User: What surface does this nanobody cover on its target, a bacterial 3-keto-disaccharide hydrolase domain-containing protein?

Target: MLLKSLTLRFYALSLGIMVANSLAAADNDGYTAIFNGKNMEGWKFFFDPKAPKDIDTSKNCTVKEGAIICSGKPTGFFYTEKSFTNYVLEYEWRFPVGSKPESNSGCLVHMQEPFNKNFPRSLEPQGRYLNHGKIFPIGLGKEEYSNLKFDQELLTKQLKPMGEWSKTEVTCQADGLVKVKVNGVQVSECQSVLKSGPIGFQSEQSEVHFRNIRLKQLP

Starting nanobody: QVQLVESGGGMVQPGGSLRLSCAASGFTPGVYYSSWVRRAPGKGPEWVSTIEDVWDDTSYAESVEGRFTISRDNAKNTLYLQMNSLKPEDTALYYCAKHLKGGMFGGDAYWGQGTQVTVSS

Predicted complex (target, then binder):
């Protein structure tokens, strides 16, 4: 890939330049990585402002063996600078062996500024283990969404044991339809007035791992 | 600013019914779980029931299941607890709470001042 060979020339630049890495060529299936597999460059962070000031937040989300390891302490989220619309987001997730069934995380789509509190206005395909993919219309009134559906029995059949990787797909259509598949099976959907915004991932009091975060633009 | 105000408590005979209300204001939609918690004389807090802001999901403590019903009226920003077949053991100060997905005892909860329910035996 000619563009990837040029990325070595940009690694010596200041922290603010990640353009070559963020423009990596699409995979053969039309997906483009939005996580580089190596570090958190290109991602912004928000941490709970009530967290103790002496907490070392640099270790909240670290990268090991191609995976983001988020401690969930303090509660917070990492998110893209760029806004997206009309796409399929794909990511893999797991909770470590020994995690409790109540372990929690989240995916945020169509995030709306300001990003100054734990729950920005957005749609959250929830990342709680027991109901992964259940959509929460954060900061939206009842007139701002419709067709909110979640199939708990179907999700439960898709759950893998702690320590095993699962795959989630979030389809965000240009007309505001959001659908969630877990391990290949659609478990939820919601029609929303929100149609674009950054993508984020939340960790909340539970260690959670993410990897292979990729995005495919829809026609 | 957020606010929770309970009402509807009172004195009732065993087997009777009461409906508690909790008026809420200032809360972001779609973020919170709403719960009833009670504290009997000389005892610690006991979780009673939970309902989610957006979804219809409800849950109940075993001691009240089948007798109590949690509900909400989103147009009035009001949480309810319908208590039927009341027993002397239900005598307590009843609080409503709004809390985040991580649970109401994790430090990210808001509480009302409570309303007293007394079931005379």
């Amino acid at each position: 890939m000619l563009l990837k060979s040029l990325t070595l020339r940009f690694y010596a630049l200041s922290l603010g330049i990640m353009v070559a890495n963020s423009l990596a060529a699409a995979d053969n299936d039309g997906y483009t990585a939005i996580f580089n597999g190596k570090n958190m460059e290109g991602w912004k962070f928000f941490f709970d402002p009530k967290a103790p000031k002496d907490i070392d937040t640099s270790k909240n989300c670290t990268v090991k063996e191609g995976a983001i390891i988020c401690s969930g302490k303090p509660t917070g989220f990492f998110y893209t600078e760029k806004s997206f619309t009309n796409y399929v987001l794909e990511y893999e997730w797991r909770f470590p062996v020994g995690s409790k069934p109540e372990s929690n995380s989240g995916c945020l789509v169509h995030m709306q500024e300001p990003f100054n509190k734990n729950f920005p206005r957005s749609l959250e395909p929830q990342g709680r283990y027991l109901n992964h993919g259940k959509i929460f219309p954060i900061g939206l009134g009842k007139e701002e969404y419709s067709n909110l559906k979640f199939d708990q029995e179907l999700l439960t059949k898709q759950l893998k044991p702690m320590g095993e990787w699962s795959k989630t797909e979030v389809t965000c259509q240009a007309d505001g339809l959001v659908k969630v598949k877990v391990n290949g099976v659609q478990v939820s959907e919601c029609q929303s007035v929100l149609k674009s915004g950054p993508i984020g991932f939340q960790s909340e009091q539970s260690e959670v791992h993410f990897r292979n975060i990729r995005l495919k633009q829809l026609p | 600013q957020v606010q929770l105000v309970e009402s509807g408590g009172g004195m009732v005979q065993p087997g009777g019914s009461l409906r508690l209300s909790c008026a809420a204001s200032g809360f972001t939609p779609g973020v919170y779980y709403s719960s009833w918690v009670r504290r009997a004389p000389g005892k610690g807090p006991e979780w009673v029931s939970t309902i989610e802001d957006v979804w219809d999901d409800t849950s109940y403590a075993e001691s009240v299941e089948g007798r109590f019903t949690i509900s909400r009226d989103n147009a009035k920003n009001t949480l309810y607890l319908q208590m039927n077949s009341l027993k002397p053991e239900d005598t307590a100060l009843y609080y409503c709470a709004k809390h985040l997905k991580g649970g109401m005892f994790g430090g990210d909860a808001y509480w009302g001042q409570g309303t007293q329910v007394t079931v005379s035996s």

Advisor: It covers strands bearing the target's Lys134, Phe136 and Pro137, and loops around Phe119 and Gly139, a mix of hydrophobic and charged surface. All structures and binding outcomes here are predictions from scored models, not measurements. Numbering is sequential along each chain, not by antibody convention.

User: Binder Gly30 grazes target residues 136 to 138, and Val54 rests on target Pro137 and Tyr145. What do Gly30Leu and Val54Leu do?

Advisor: The variant is inferior to the start by the score. No reliable pose emerges, so crowding by the larger leucines is only a guess.

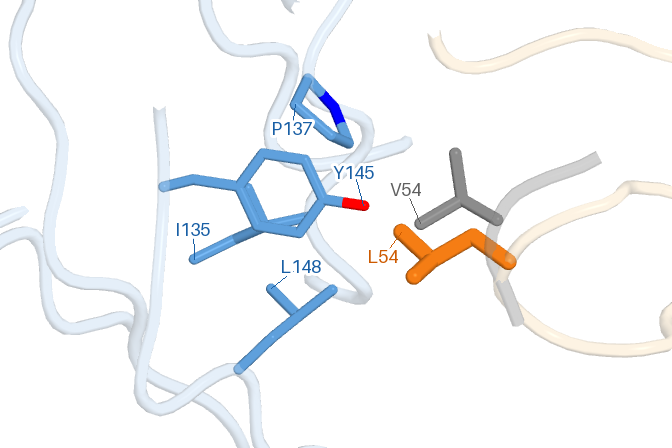
Val54Leu near target Pro137 and Tyr145, with the old side chain gray, the new one orange and target residues blue. Dashes in these pictures mark polar contacts in a single prediction; some don't hold up in repeat predictions, and the text doesn't count them.

User: What about Leu100Glu with Met104Asn in CDR3? Leu100 lies against target Phe119, and Met104 has no stable contact.

Advisor: Superior by the score, this becomes the running best. The pose shifts, and Asn104 hydrogen-bonds to target Thr75 and meets Gln205, while Glu100 has no steady partner. Polar side chains may suit these two positions, though neither substitution is isolated.

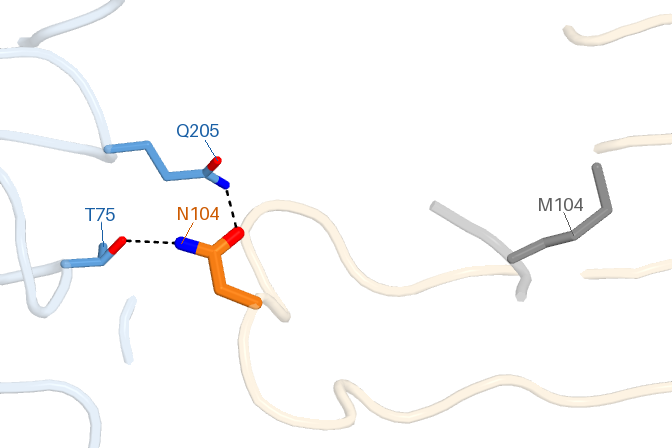
Met104Asn beside target Thr75 and Gln205, with the old binder laid onto the new pose.

User: And Val31Trp with Glu52Met? Val31 brushes target Phe119 and Ile138, and Glu52 leans on target Phe136.

Advisor: By the score, it is far inferior. Both new residues touch target Phe136, but the binder moves and its Pro29 loses the target's Gly139 loop. The bulky tryptophan may displace CDR1.

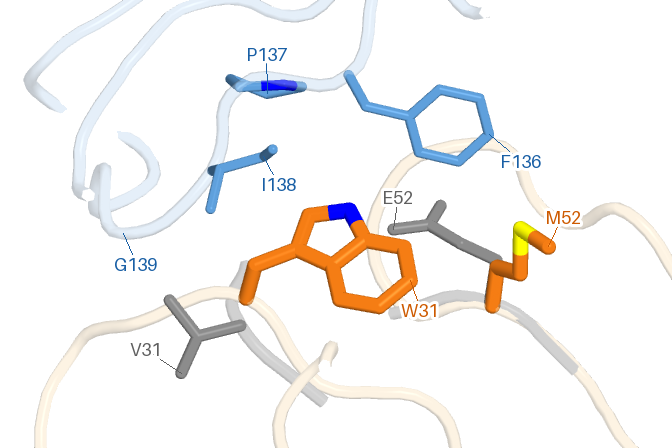
Val31Trp and Glu52Met near target Phe136 and Ile138, with the old binder overlaid on the new pose.

User: How do Pro29Asn and Asn104Thr fare? Pro29 touches target Leu140 and Gly141 and shares a backbone hydrogen bond with Gly139; Asn104 meets target Thr75 and Gln205.

Advisor: They are superior by the score and carry forward. Asn29 keeps target Leu140 and Gly141, Thr104 has no lasting contact, and binder Val31 settles onto target Phe136, Pro137 and Ile138. That hydrophobic packing may explain the gain.

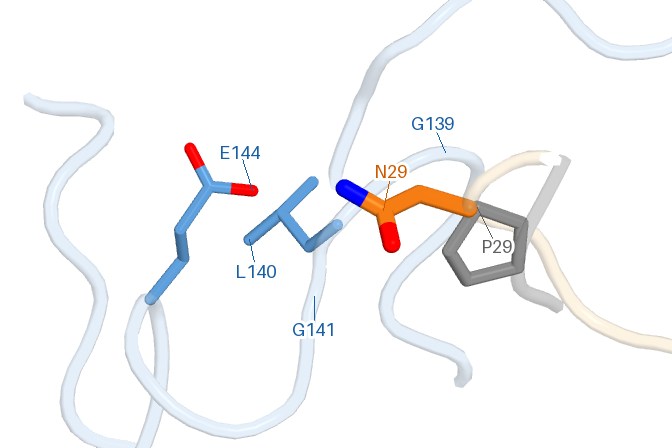
Pro29Asn beside target Gly139, Leu140 and Gly141.

User: Consider Trp55Asp with Gly102Trp. Trp55 spans target Lys134, Phe136, Leu148, Lys149 and Phe150 and hydrogen-bonds to Ile135's backbone; Gly102 skims target Asn118 and Phe119.

Advisor: That pair is far inferior by the score, with no dependable pose. Aspartate probably cannot replace the broad ring, and tryptophan may not fit at 102.

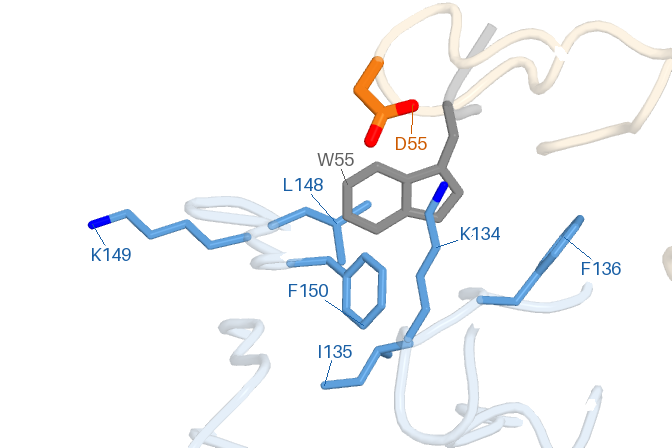
Trp55Asp among target Lys134, Phe136 and Phe150.

User: What of Asn29Pro with Gly103Glu? Asn29 touches target Leu140 and Gly141, while Gly103 has no regular partner.

Advisor: The result is inferior by the score. Pro29 regains the backbone bond to target Gly139, but binder Val31 leaves its hydrophobic patch. Glu103 finds no partner and may alter the loop's shape.

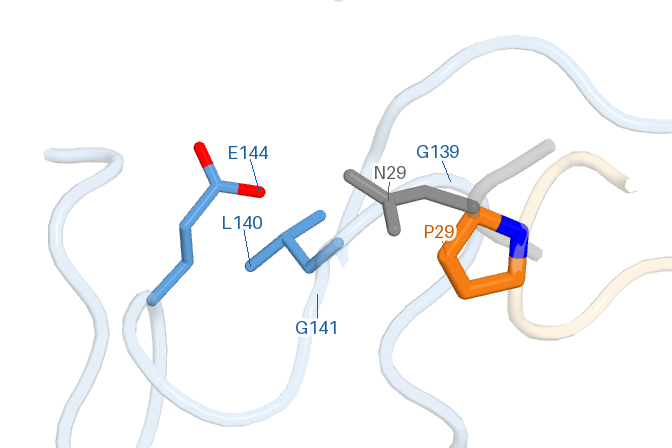
Asn29Pro near target Gly139, Leu140 and Gly141.

User: Neither binder Asp53 nor His99 steadily contacts the target. What follows from Asp53Ser and His99Pro?

Advisor: A variant far inferior by the score. Ser53 just reaches target Lys142, Pro99 has no stable contact, and CDR1 loses packing against target Leu140 and Phe136. Proline may distort the base of CDR3.

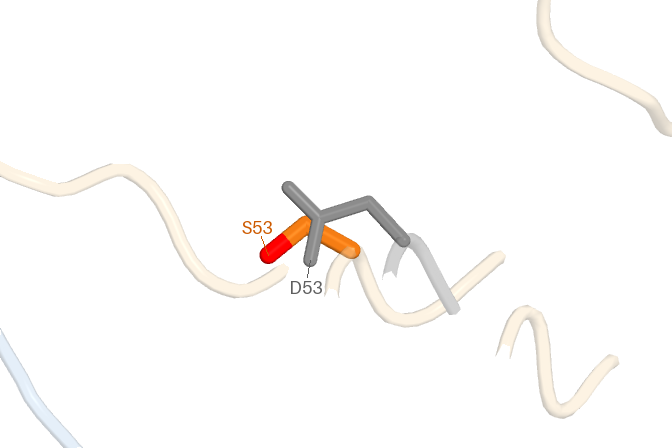
Asp53Ser, with no target residue close enough to draw.

User: Take Asn29Phe with Glu100Leu. In the running best, Asn29 meets target Leu140 and Gly141, and Glu100 forms a salt bridge with target Lys117.

Advisor: This is far inferior by the score. Phe29 makes a backbone bond to target Gly139, Leu100 trades the bridge for target Phe119, and binder Val31 and Glu52 slip off target Phe136. Either the lost bridge or the lost packing could matter.

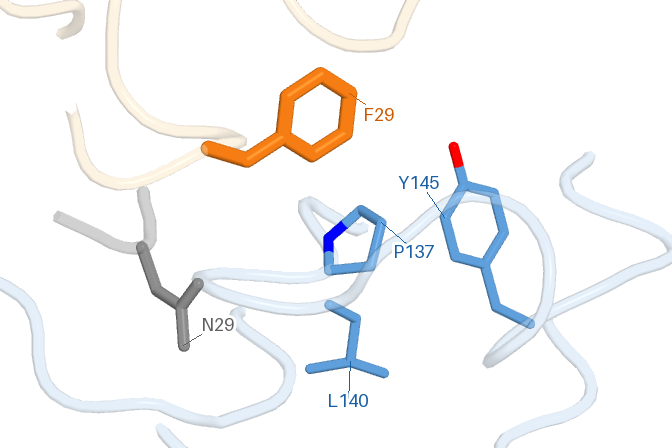
Asn29Phe near target Pro137, Leu140 and Tyr145, with the old binder laid onto the new pose.

User: From those same contacts, what about Asn29Phe with Glu100Ser?

Advisor: It too is far inferior by the score. Ser100 touches target Phe119 and hydrogen-bonds to Glu204, apparently not making up for the same losses. Both variants share Phe29, so position 100 cannot be singled out.

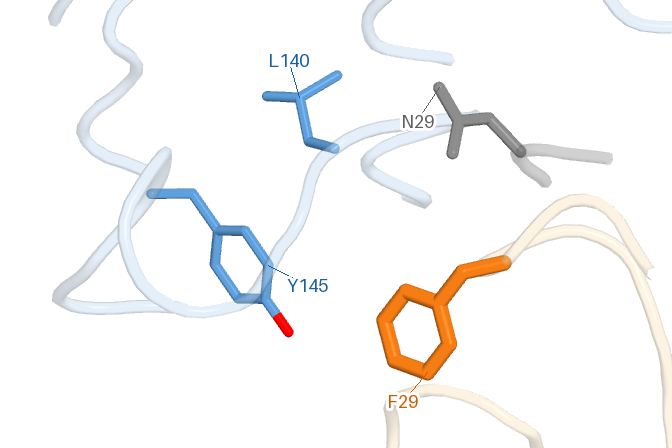
Asn29Phe beside target Leu140 and Tyr145, with the old binder overlaid on the new pose.

User: And Asn29Pro with Glu100Gln, replacing the same two residues?

Advisor: By the score, far inferior again. Pro29 bonds to target Gly139, and Gln100 and binder Val31 move onto target Phe119. Glutamine has glutamate's shape without its charge, suggesting that the salt bridge helps hold the pose.

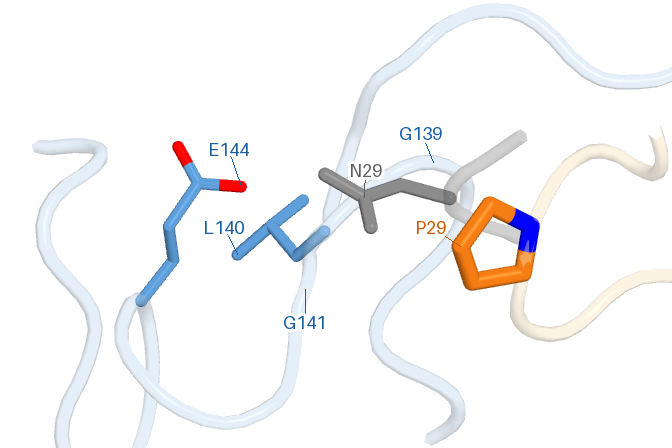
Asn29Pro alongside target Gly139, Leu140 and Gly141.

User: How does Val54Tyr with Trp55Gln compare? Val54 sits on target Pro137, and Trp55 covers the patch around target Phe136 and Phe150.

Advisor: It is far inferior to the running best by the score, and no trustworthy pose appears. Losing the tryptophan ring is again a likely cause, though tyrosine could also be too large at 54.

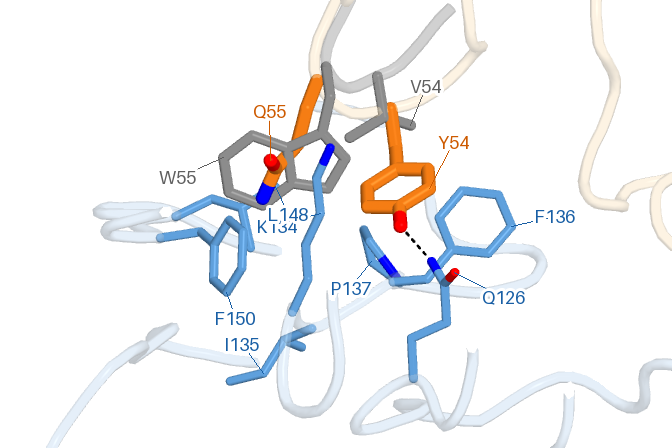
Trp55Gln and Val54Tyr near target Lys134, Phe136, Pro137 and Phe150.

User: What happens with Gly102Ser and Asp108Asn? Gly102 grazes target Asn118 and Phe119, and Asp108 pairs with target Lys50.

Advisor: They come out inferior by the score. Ser102 makes only glancing contacts, and neutral Asn108 loses the salt bridge, a plausible cost.

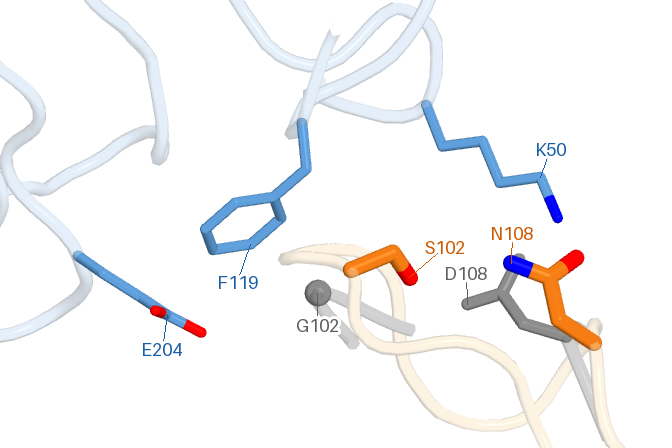
Gly102Ser and Asp108Asn with target Lys50, Phe119 and Glu204.

User: What about Asn29Pro with Asp53Ser? Asn29 lies against target Leu140 and Gly141, and Asp53 has no consistent partner.

Advisor: This variant is superior by the score and becomes the running best. Pro29 rests on target Gly141 and Ser53 brushes target Lys142, contacts that do not explain the gain. Each substitution also appears in inferior variants, which suggests that their companions there, Gly103Glu, His99Pro and Glu100Gln, carry the cost.

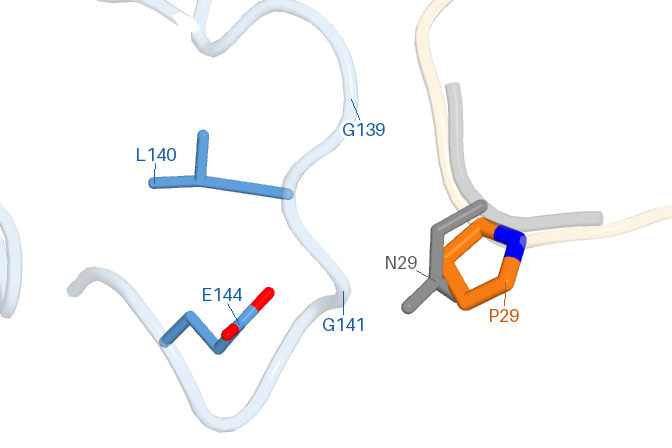
Asn29Pro next to target Gly139, Leu140 and Gly141.

User: And Pro29Asp with Val31Lys? Pro29 touches target Gly141, and Val31 lies across target Phe136, Pro137 and Ile138.

Advisor: By the score, that pair is far inferior. Asp29 sits near the like charge of target Glu143, and Lys31 holds no steady contact. Repulsion and lost hydrophobic packing may both contribute.

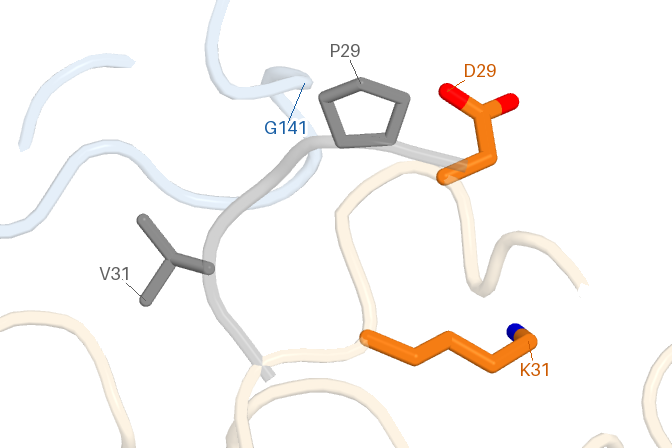
Val31Lys and Pro29Asp near target Gly141, with the old binder laid onto the new pose.

User: Consider Asp57Ser with Gly102Lys. Asp57 forms a salt bridge with target Lys134, and Gly102's backbone hydrogen-bonds to target Asn118.

Advisor: The variant is far inferior by the score, and its pose is uncertain. Serine cannot keep the charge pair, and lysine may need more room than position 102 offers.

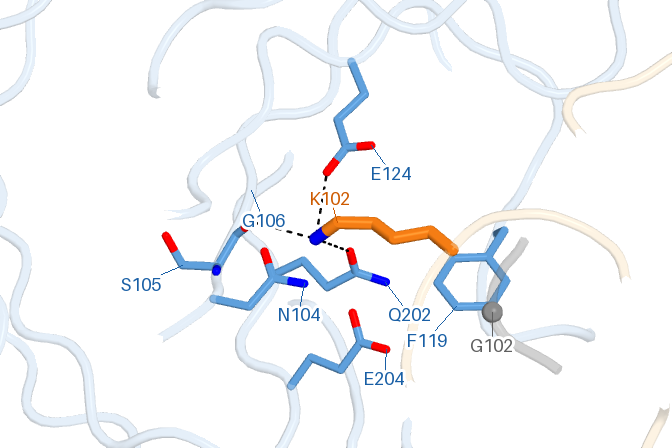
Gly102Lys among target Phe119, Glu124 and Glu204.

User: What do Pro29Ala and Lys101Glu do? Pro29 meets target Gly141, while Lys101 runs along target Phe119, Phe136 and Ile138 and pairs with Glu124.

Advisor: Together they are far inferior by the score. Ala29 only skims target Leu140 and Gly141, and Glu101 retains just target Phe119. Reversing the charge that faces target Glu124 is probably costly, though it is not isolated.

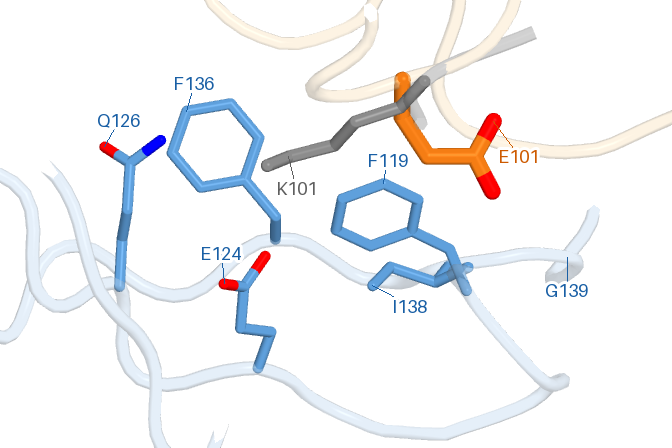
Lys101Glu beside target Phe119, Glu124, Phe136 and Ile138.

User: How about Glu52His with Trp55Lys? Glu52 leans on target Phe136, and Trp55 spans the strands bearing target Lys134 and Phe150.

Advisor: It ranks far inferior by the score, with no reliable pose. Lysine lacks the aromatic face and may be repelled by target Lys134; histidine's part is unclear.

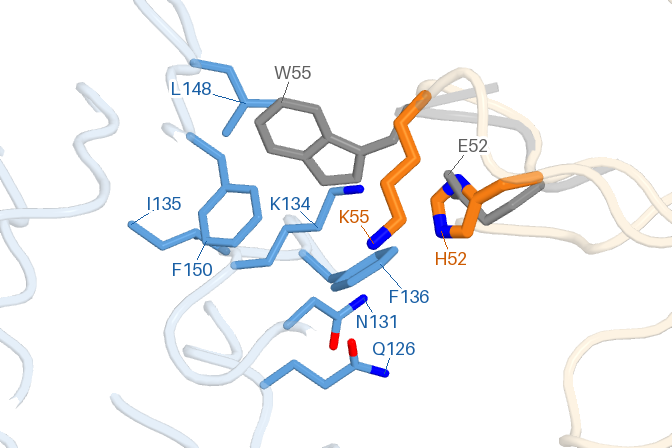
Trp55Lys and Glu52His near target Lys134, Phe136 and Phe150, with the variant laid onto the earlier design's pose.

User: Which design is best overall?

Advisor: The one carrying Asp53Ser, Leu100Glu and Met104Thr, with position 29 back at proline. It is far superior to the start by the score, and its interface is predicted with confidence.

Final design: QVQLVESGGGMVQPGGSLRLSCAASGFTPGVYYSSWVRRAPGKGPEWVSTIESVWDDTSYAESVEGRFTISRDNAKNTLYLQMNSLKPEDTALYYCAKHEKGGTFGGDAYWGQGTQVTVSS

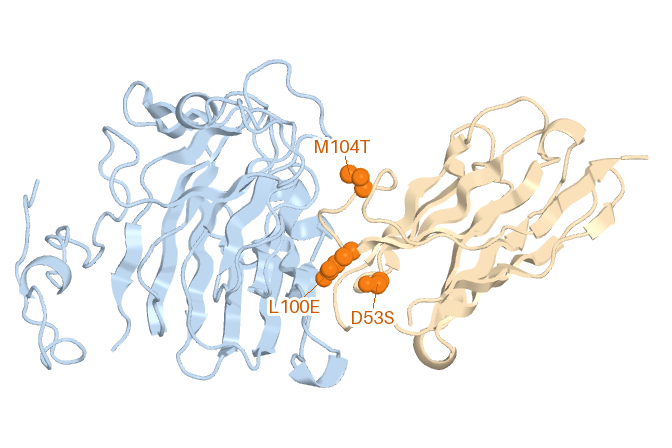
The whole final complex, target pale blue and binder pale orange, with side chains that differ from the start as orange spheres.

User: What does this target want from a binder?

Advisor: The predictions favor a hydrophobic center around target Phe136. Binder Trp55 supplies a broad aromatic ring, Val31 and Val54 supply compact nonpolar side chains, and Glu52 packs alongside. Around it they favor complementary charges: binder Asp57 with target Lys134, Glu100 with target Lys117, Lys101 with target Glu124, and Asp108 with target Lys50. They also favor binder Pro29 together with Ser53, and glycines at 102 and 103.

Because the substitutions come in pairs, blame for any one is an inference. Still, the predictions argue against replacing binder Trp55, adding bulk at 29, 30, 31, 54 or 102, placing charges at 29 or 31, putting proline at 99, and neutralizing or reversing the salt bridges.